# A nanobody against a Hyphobacterium helix-turn-helix regulator

Our starting design was a 117-residue nanobody, modelled against a largely helical face of a helix-turn-helix transcriptional regulator from Hyphobacterium.

The target: MAQIIRSTEDLGAALRQARRKAGLTQMQVADALGFSHQWISEIESGKPNARIGAILEVAAALNLTLKASSVE

The starting binder: QVQLQESGGGLVQAGGSLRLSCKASGIISSFDIVTWYRQAPGKERELVALIARGDRTATVDSVKGRFTISRDNVQNTVYLEMNNLKPEDTAVYYCNANDLRTLTQYWGQGTQVTVSS

Predicted complex (target, then binder):
């Protein structure tokens, strides 16, 4: 089921859910992608101003697809 | 056009070993993340292990210490070494590669692993 992302908090929750479904800890994701554990924890908690490329890398590692649509 | 081909699956007795291969038609080291997934009948596809740039890896707890993911850039192949196999490891295993520069991912067709008790 697709989630609607309207805030960094919504995005962080989606990433946390995807990580939990994958069965990986925050440290495992951080270590595998070259981020700090603290940074992974912060983005899952809704950190503002994170670089979008880093977010997309985490999403890709967790098989989380982000879709964009216009509602007009 | 990148294609991924898994091989190395088969039937093995519990406690046995297999090595799966994921060979790419392009340069495997150019992908940011390569991941092995598996899907047992009637279950959702689940992540098993991934390898990222710099050969950094993550492995889920259920296979930790038994499965090892690695990459061989000369052979243009990512491997999943599976040791001490258990019946619950029975599944179709899929290779997935992500190229974050183009936001493109590729999937293989899968290879069957069956572990008999």
């Amino acid at each position: 089921m697709a989630q609607i992302i309207r805030s960094t908090e919504d995005l962080g929750a989606a990433l946390r859910q995807a990580r939990r479904k994958a069965g990986l800890t925050q440290m495992q994701v951080a270590d595998a992608l070259g981020f700090s554990h603290q940074w992974i924890s912060e983005i899952e908690s809704g950190k503002p101003n994170a670089r979008i490329g880093a977010i997309l890398e985490v999403a890709a590692a967790l098989n989380l697809t982000l879709k964009a649509s216009s509602v007009e | 056009q990148v294609q991924l081909q898994e091989s190395g699956g088969g039937l093995v007795q519990a406690g046995g070993s297999l090595r799966l291969s994921c060979k790419a038609s392009g340069i495997i080291s150019s992908f940011d993340i390569v991941t092995w997934y598996r899907q047992a009948p009637g279950k959702e596809r689940e992540l098993v292990a991934l390898i990222a740039r710099g050969d950094r890896t993550a492995t889920v707890d259920s296979v930790k210490g038994r499965f090892t993911i690695s990459r061989d850039n000369v052979q243009n192949t990512v491997y999943l070494e599976m040791n001490n196999l258990k019946p619950e490891d029975t599944a179709v295993y899929y290779c997935n590669a992500n190229d974050l520069r183009t936001l493109t991912q590729y999937w293989g067709q899968g290879t069957q692993v069956t572990v008999s008790s």

I'll number each chain sequentially, without an antibody numbering scheme. The binder's CDR1 loop set Ile33 against target Leu33, Ala60 and Ala61. CDR2 lay along the target between Leu24 and Gly34, while CDR3 met target Leu56, Glu57 and Ala60. From the framework, Tyr37 touched target Asn63, and Leu47 touched target Ala22 and Leu24.

Every structure and every effect on binding here came from computation, not experiment. Each round made replacements in the best binder so far, which I'll call the parent.

## Around the target's Ala60 and Ala32

Under the first replacement, asparagine 98 to tyrosine in CDR3, predicted affinity held steady. Both side chains rested on target Ala60, so the ring found no new partner, and binder Leu103 lost contact with target Leu56. The parent stayed.

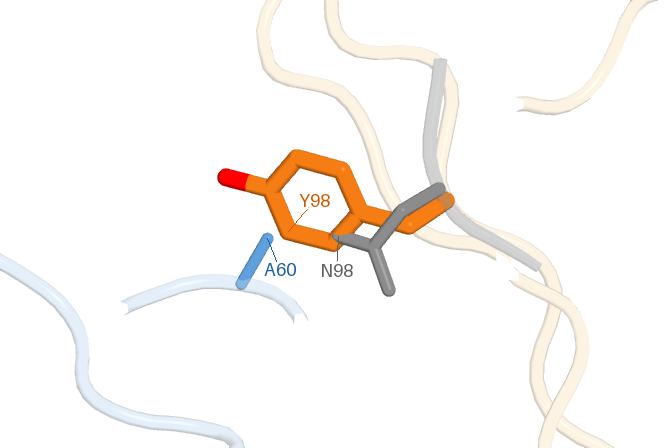
Asparagine 98 to tyrosine beside target Ala60, with the old side chain gray, the new one orange and the target blue. Dashes in these pictures mark polar contacts in a single prediction; the discussion ignores those that don't recur across predictions.

Our model suggested that isoleucine 33 to tryptophan, with glutamine 105 to serine in CDR3, greatly hindered recognition. Ile33 had occupied a hydrophobic patch, whereas Gln105 had only grazed target Asn63 and Thr65. The variant could not be placed reliably, so crowding by tryptophan is only a guess.

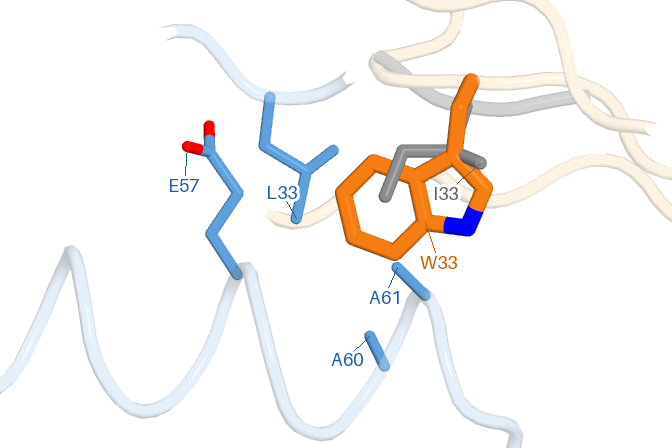
Isoleucine 33 to tryptophan, with target Leu33, Glu57, Ala60 and Ala61.

As for arginine 56 to lysine in CDR2, with glutamine 105 to tyrosine, the prediction was looser binding. Arg56 had hydrogen-bonded to the backbone of target Asp31 and lain against Ala32 and Gly34. Lysine keeps the charge but lacks arginine's flat, branched tip. That may have mattered, though no dependable structure emerged.

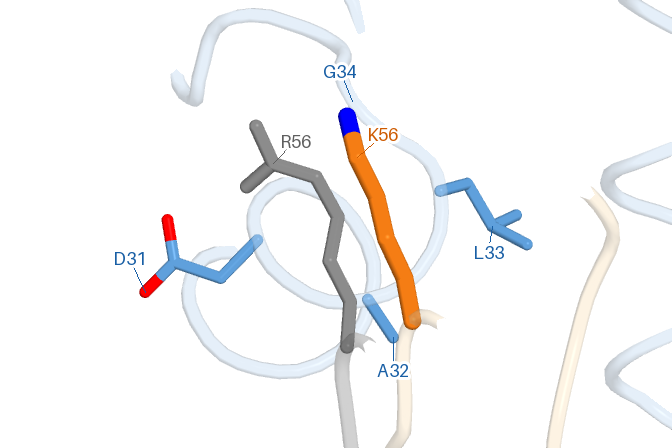
Arginine 56 to lysine, with target Asp31 through Gly34.

If I had to sum up the prediction for isoleucine 33 to glycine with leucine 50 to tryptophan, it'd be far worse. Leu50, in CDR2, had brushed target Leu24, Ala32 and Ala61. The variant's position was uncertain; stripping away Ile33's hydrophobic contact, adding bulk nearby, or both could have been responsible.

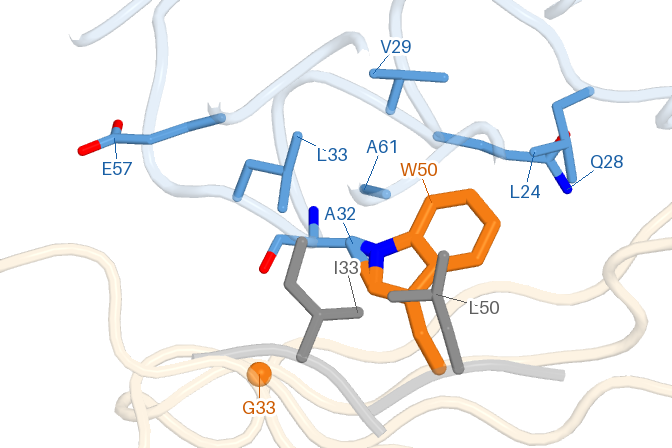
Leucine 50 to tryptophan and isoleucine 33 to glycine, near target Leu24, Ala32, Leu33 and Ala61.

## CDR1 and neighbouring CDR2

With isoleucine 33 to phenylalanine alone, computed affinity went down. The ring kept target Ala60 and Ala61 but lost target Leu33, and binder Leu103 came off target Leu56. I infer that shape mattered here as well as hydrophobicity.

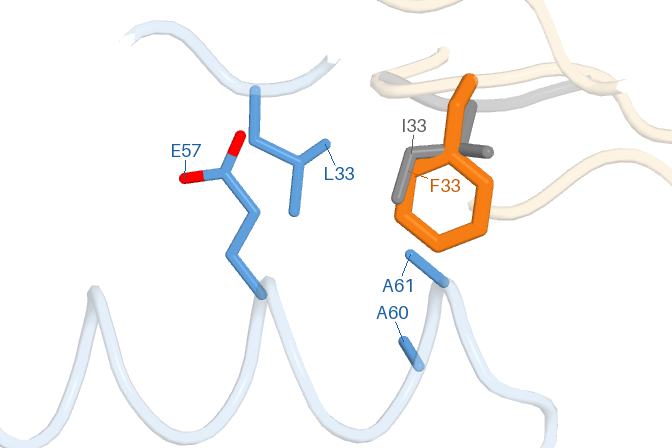
Isoleucine 33 to phenylalanine, with target Leu33, Glu57, Ala60 and Ala61.

The model suggested that phenylalanine 31 to leucine, in CDR1, enhanced recognition. Neither residue made a lasting contact with the target, so the contacts don't explain the gain. This variant became the parent.

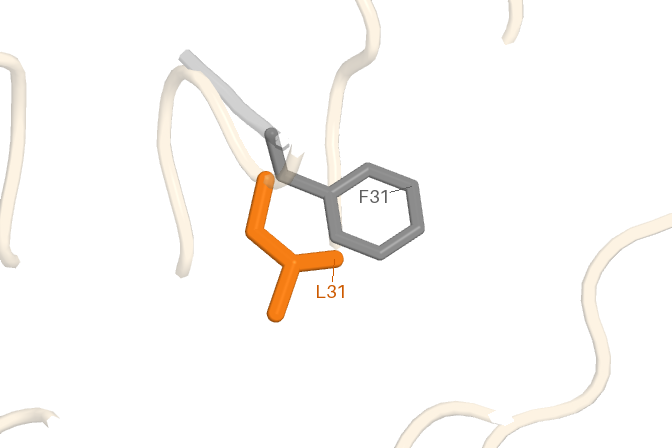
Phenylalanine 31 to leucine, with no target residue near enough to draw.

Turning to threonine 35 to alanine in CDR1, with alanine 52 to leucine in CDR2, modelled binding was far looser. Thr35 had no regular target partner, and Ala52 had just reached target Ala32 and Leu33. Perhaps leucine lacked room, but there was no trustworthy complex to check.

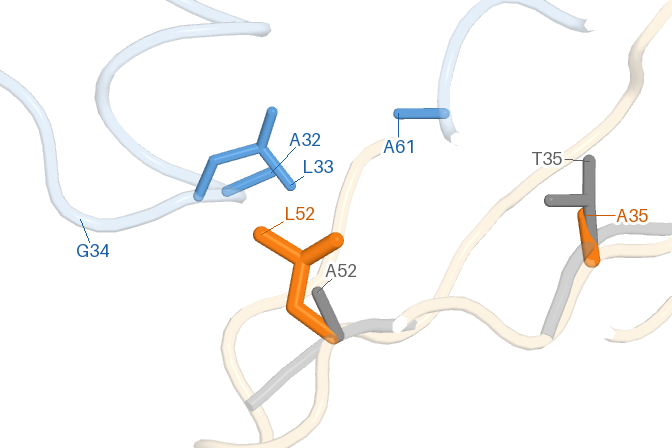
Alanine 52 to leucine and threonine 35 to alanine, overlaid on the parent's pose near target Ala32, Leu33, Gly34 and Ala61.

In a word, the prediction for threonine 57 to glutamate with threonine 59 to serine, both in CDR2, was neutral. Position 57 still skimmed target Ala32. Position 59 kept its hydrogen bond to target Gln28, presumably because that bond used the binder's backbone. Neither replacement was kept.

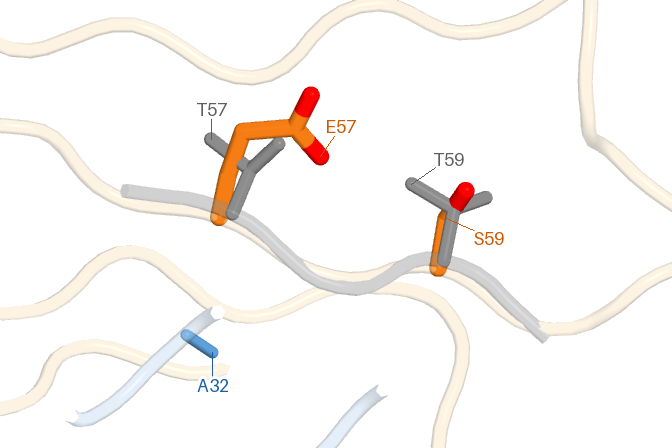
Threonine 59 to serine and threonine 57 to glutamate, with target Ala32.

## CDR3 and CDR2 along the target's helices

Under asparagine 98 to tryptophan and leucine 103 to methionine, both in CDR3, predicted affinity went up. Trp98 still lay on target Ala60 and added a hydrogen bond to its backbone, something the indole NH can donate. Met103 touched target Leu56, as leucine had. Both joined the parent, and I can't divide the credit.

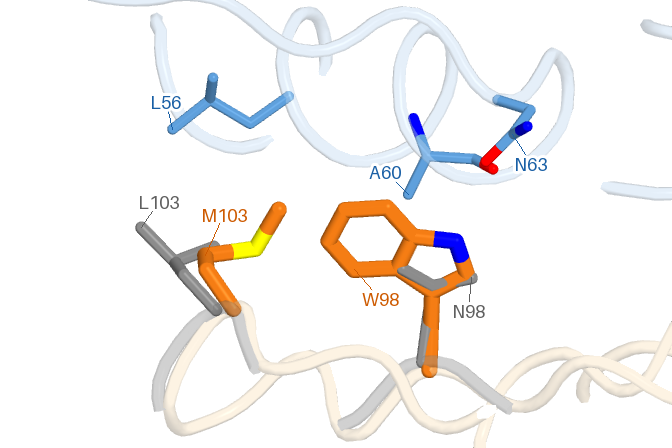
Asparagine 98 to tryptophan and leucine 103 to methionine, with target Leu56, Ala60 and Asn63.

Our model indicated that arginine 53 to asparagine with alanine 58 to glutamate, in CDR2, severely hindered recognition. Arg53 had formed a salt bridge with target Glu57 and a hydrogen bond to the backbone of target Leu33. Ala58 had sat lightly against target Leu24, Gln28 and Ala32. No convincing arrangement emerged, but losing a charge pair and pushing a carboxylate toward a leucine could each be costly.

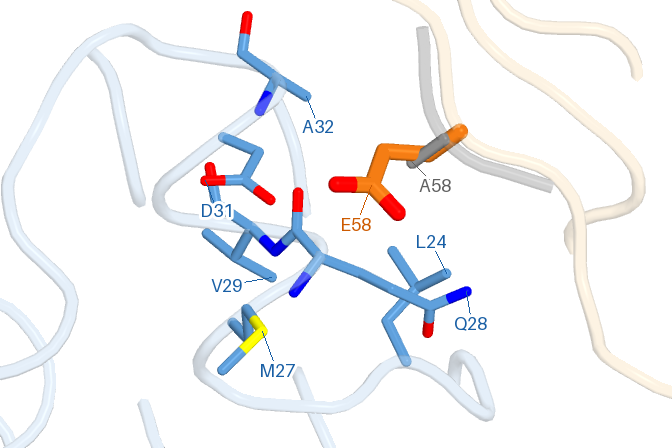
Alanine 58 to glutamate, overlaid on the parent's pose near target Leu24, Gln28 and Ala32.

As for arginine 56 to histidine, that binder was expected to hold more loosely. Histidine preserved the hydrogen bond to target Asp31's backbone and the contact with Ala32, but lost target Gly34. Arginine's reach or charge therefore seemed to contribute something beyond that bond.

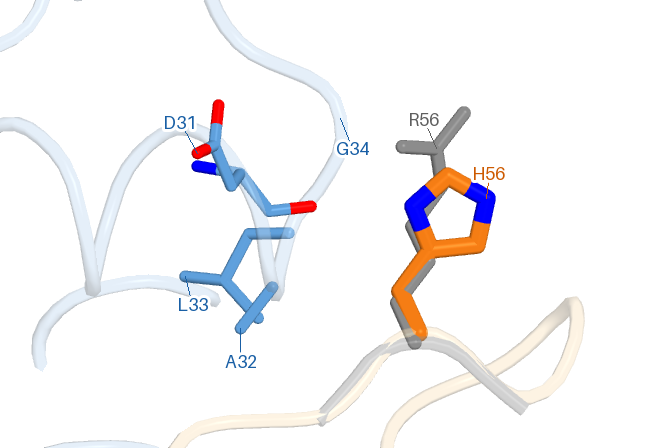
Arginine 56 to histidine, with target Asp31 through Gly34.

My word for the computed effect of glycine 54 to glutamate with tryptophan 98 to histidine would be neutral. Position 54, in CDR2, had no steady partner either way. His98 stayed on target Ala60 without the hydrogen bond, which cautions against treating that bond as essential. The parent was unchanged.

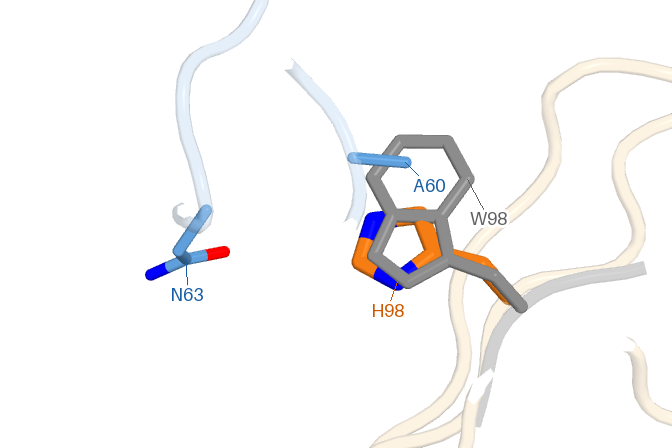
Tryptophan 98 to histidine, with target Ala60 and Asn63.

Under leucine 50 to threonine and threonine 57 to valine, predicted affinity fell sharply. Both original residues had only brushed the target, around Ala32, and the variant had no reliable placement. Such light contacts explain little, though Leu50 may have supported neighbouring binder side chains.

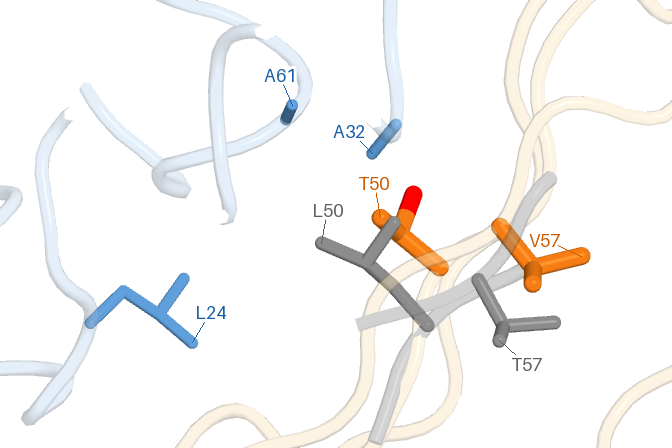
Leucine 50 to threonine and threonine 57 to valine, with target Leu24, Ala32 and Ala61.

## The target's Asn63 loop and the adjoining helices

The model suggested that glutamine 105 to tyrosine, now alone, left recognition about the same. Tyrosine turned a glancing contact with target Thr65 into a fuller one, while binder Trp98 gained contact with Thr65 and a hydrogen bond to target Asn63. The replacement was not kept. Although the parent had changed since the third round, this result points toward Lys56 as the cause of that loss.

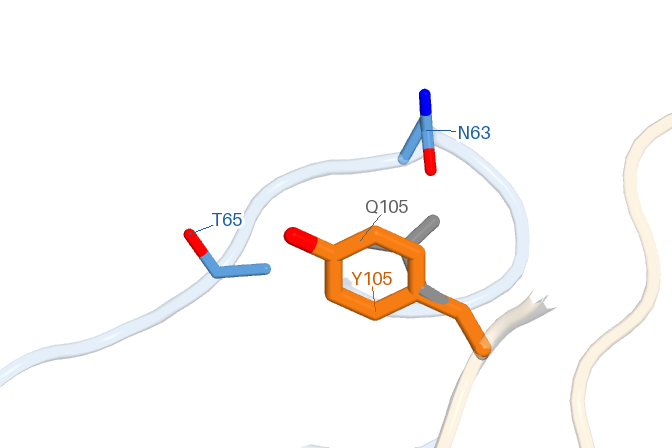
Glutamine 105 to tyrosine, with target Asn63 and Thr65.

For isoleucine 33 to leucine with leucine 50 to methionine, modelled binding was looser. Position 33 kept target Ala60 and Ala61, and Met50 pressed more closely on target Ala32 and Ala61 than leucine had. Nothing in those contacts accounts for the decline.

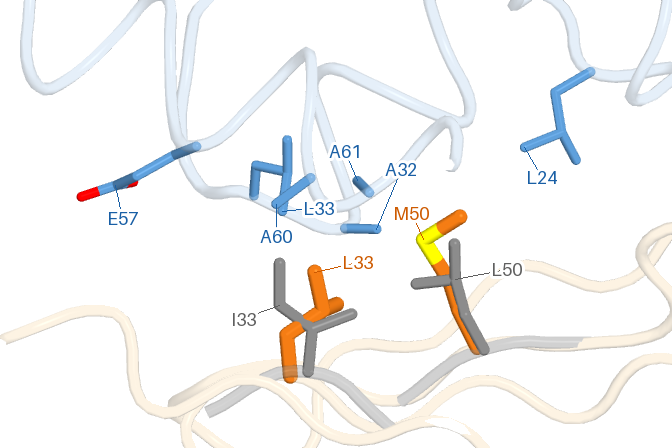
Isoleucine 33 to leucine and leucine 50 to methionine, near target Leu24, Ala32, Ala60 and Ala61.

If I had to sum up alanine 52 to glutamine with leucine 100 to asparagine, it'd be far worse in the model. Ala52 had sat at the edge of target Ala32 and Leu33, and Leu100, in CDR3, against target Glu57. Without a credible complex I can only note that, once again, a larger residue at 52 accompanied a large loss.

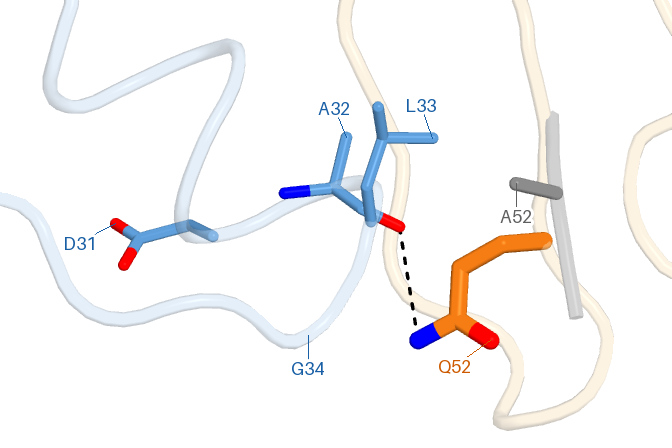
Alanine 52 to glutamine, with target Asp31 through Gly34.

Under aspartate 99 to arginine and methionine 103 to tyrosine, in CDR3, computed affinity rose. Tyr103 kept the contact with target Leu56 and added a hydrogen bond to the backbone of target Leu64, a combination suited to a ring tipped with a hydroxyl. Position 99 had no steady contact before or after, though its charge reversal may have contributed. Both were carried forward.

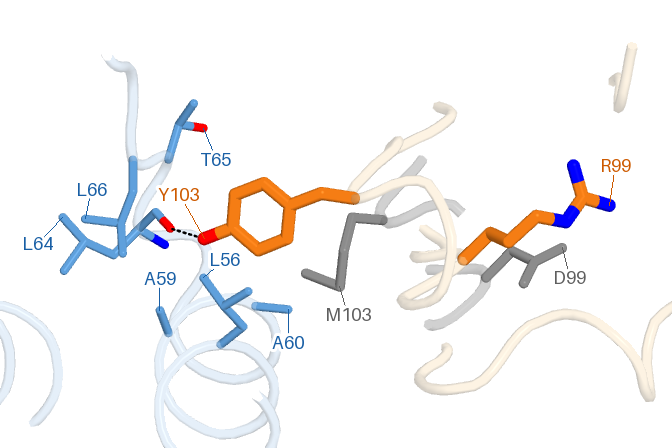
Methionine 103 to tyrosine and aspartate 99 to arginine, near target Leu56, Ala60 and Leu64.

Our model suggested that isoleucine 33 to valine with tryptophan 98 to isoleucine strongly hindered recognition. Val33 lost target Ala60 and Ala61 and merely grazed target Leu33. Ile98 still touched target Ala60 but lost tryptophan's hydrogen bonds to Ala60 and Asn63. Shrinking both side chains probably left this patch poorly covered, and a new contact between binder Val60 and target Gly23 did not compensate.

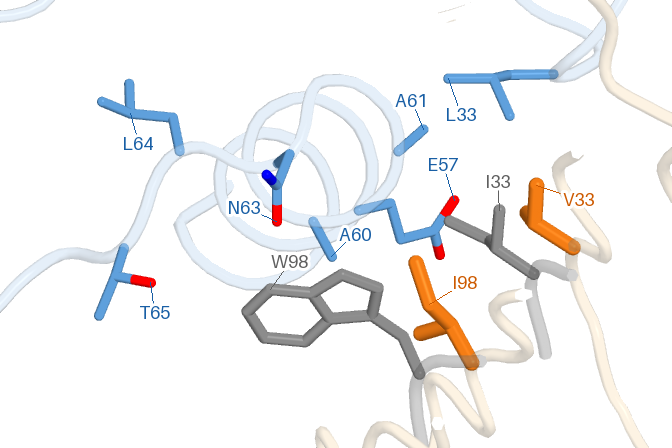
Tryptophan 98 to isoleucine and isoleucine 33 to valine, near target Leu33, Ala60, Ala61 and Asn63.

## The whole interface

The best design came from round seventeen and carried Leu31, Trp98, Arg99 and Tyr103. It was predicted to bind far better than the start, with a confidently modelled interface.

Its sequence: QVQLQESGGGLVQAGGSLRLSCKASGIISSLDIVTWYRQAPGKERELVALIARGDRTATVDSVKGRFTISRDNVQNTVYLEMNNLKPEDTAVYYCNAWRLRTYTQYWGQGTQVTVSS

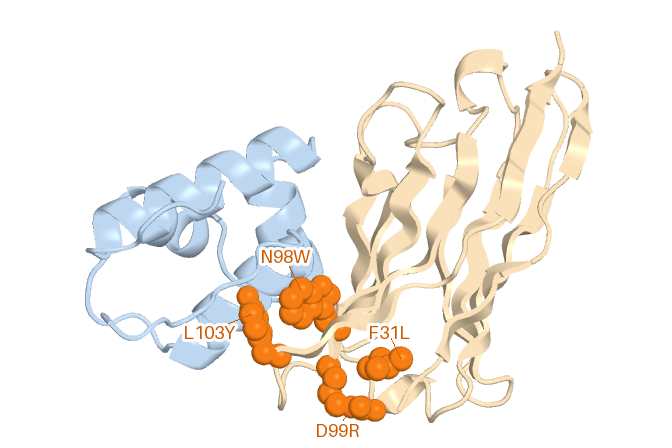
The final complex, with the target pale blue, the binder pale orange and the side chains that differ from the start as orange spheres.

So what does this target want? The predictions favored isoleucine at binder position 33, against target Ala60 and Ala61. They favored arginine at 53, paired with target Glu57, and at 56, reaching the backbone of target Asp31. In CDR3 they favored aromatic residues that both pack and hydrogen-bond: tryptophan at 98, though histidine seemed tolerable, and tyrosine at 103, each introduced alongside another replacement. Leu31 helped for reasons the contacts did not reveal.

Binder Tyr37, Leu47, Ala58, Thr59 and Leu100 completed the interface, along with a salt bridge from binder Glu44 to target Lys21; the framework positions were never varied.

The predictions argued against replacing binder Ile33 or Arg56 and, on the weaker evidence of paired replacements, against disturbing Leu50 or enlarging Ala52 or Ala58. Extra contacts alone, as at position 105, were not enough to improve predicted binding.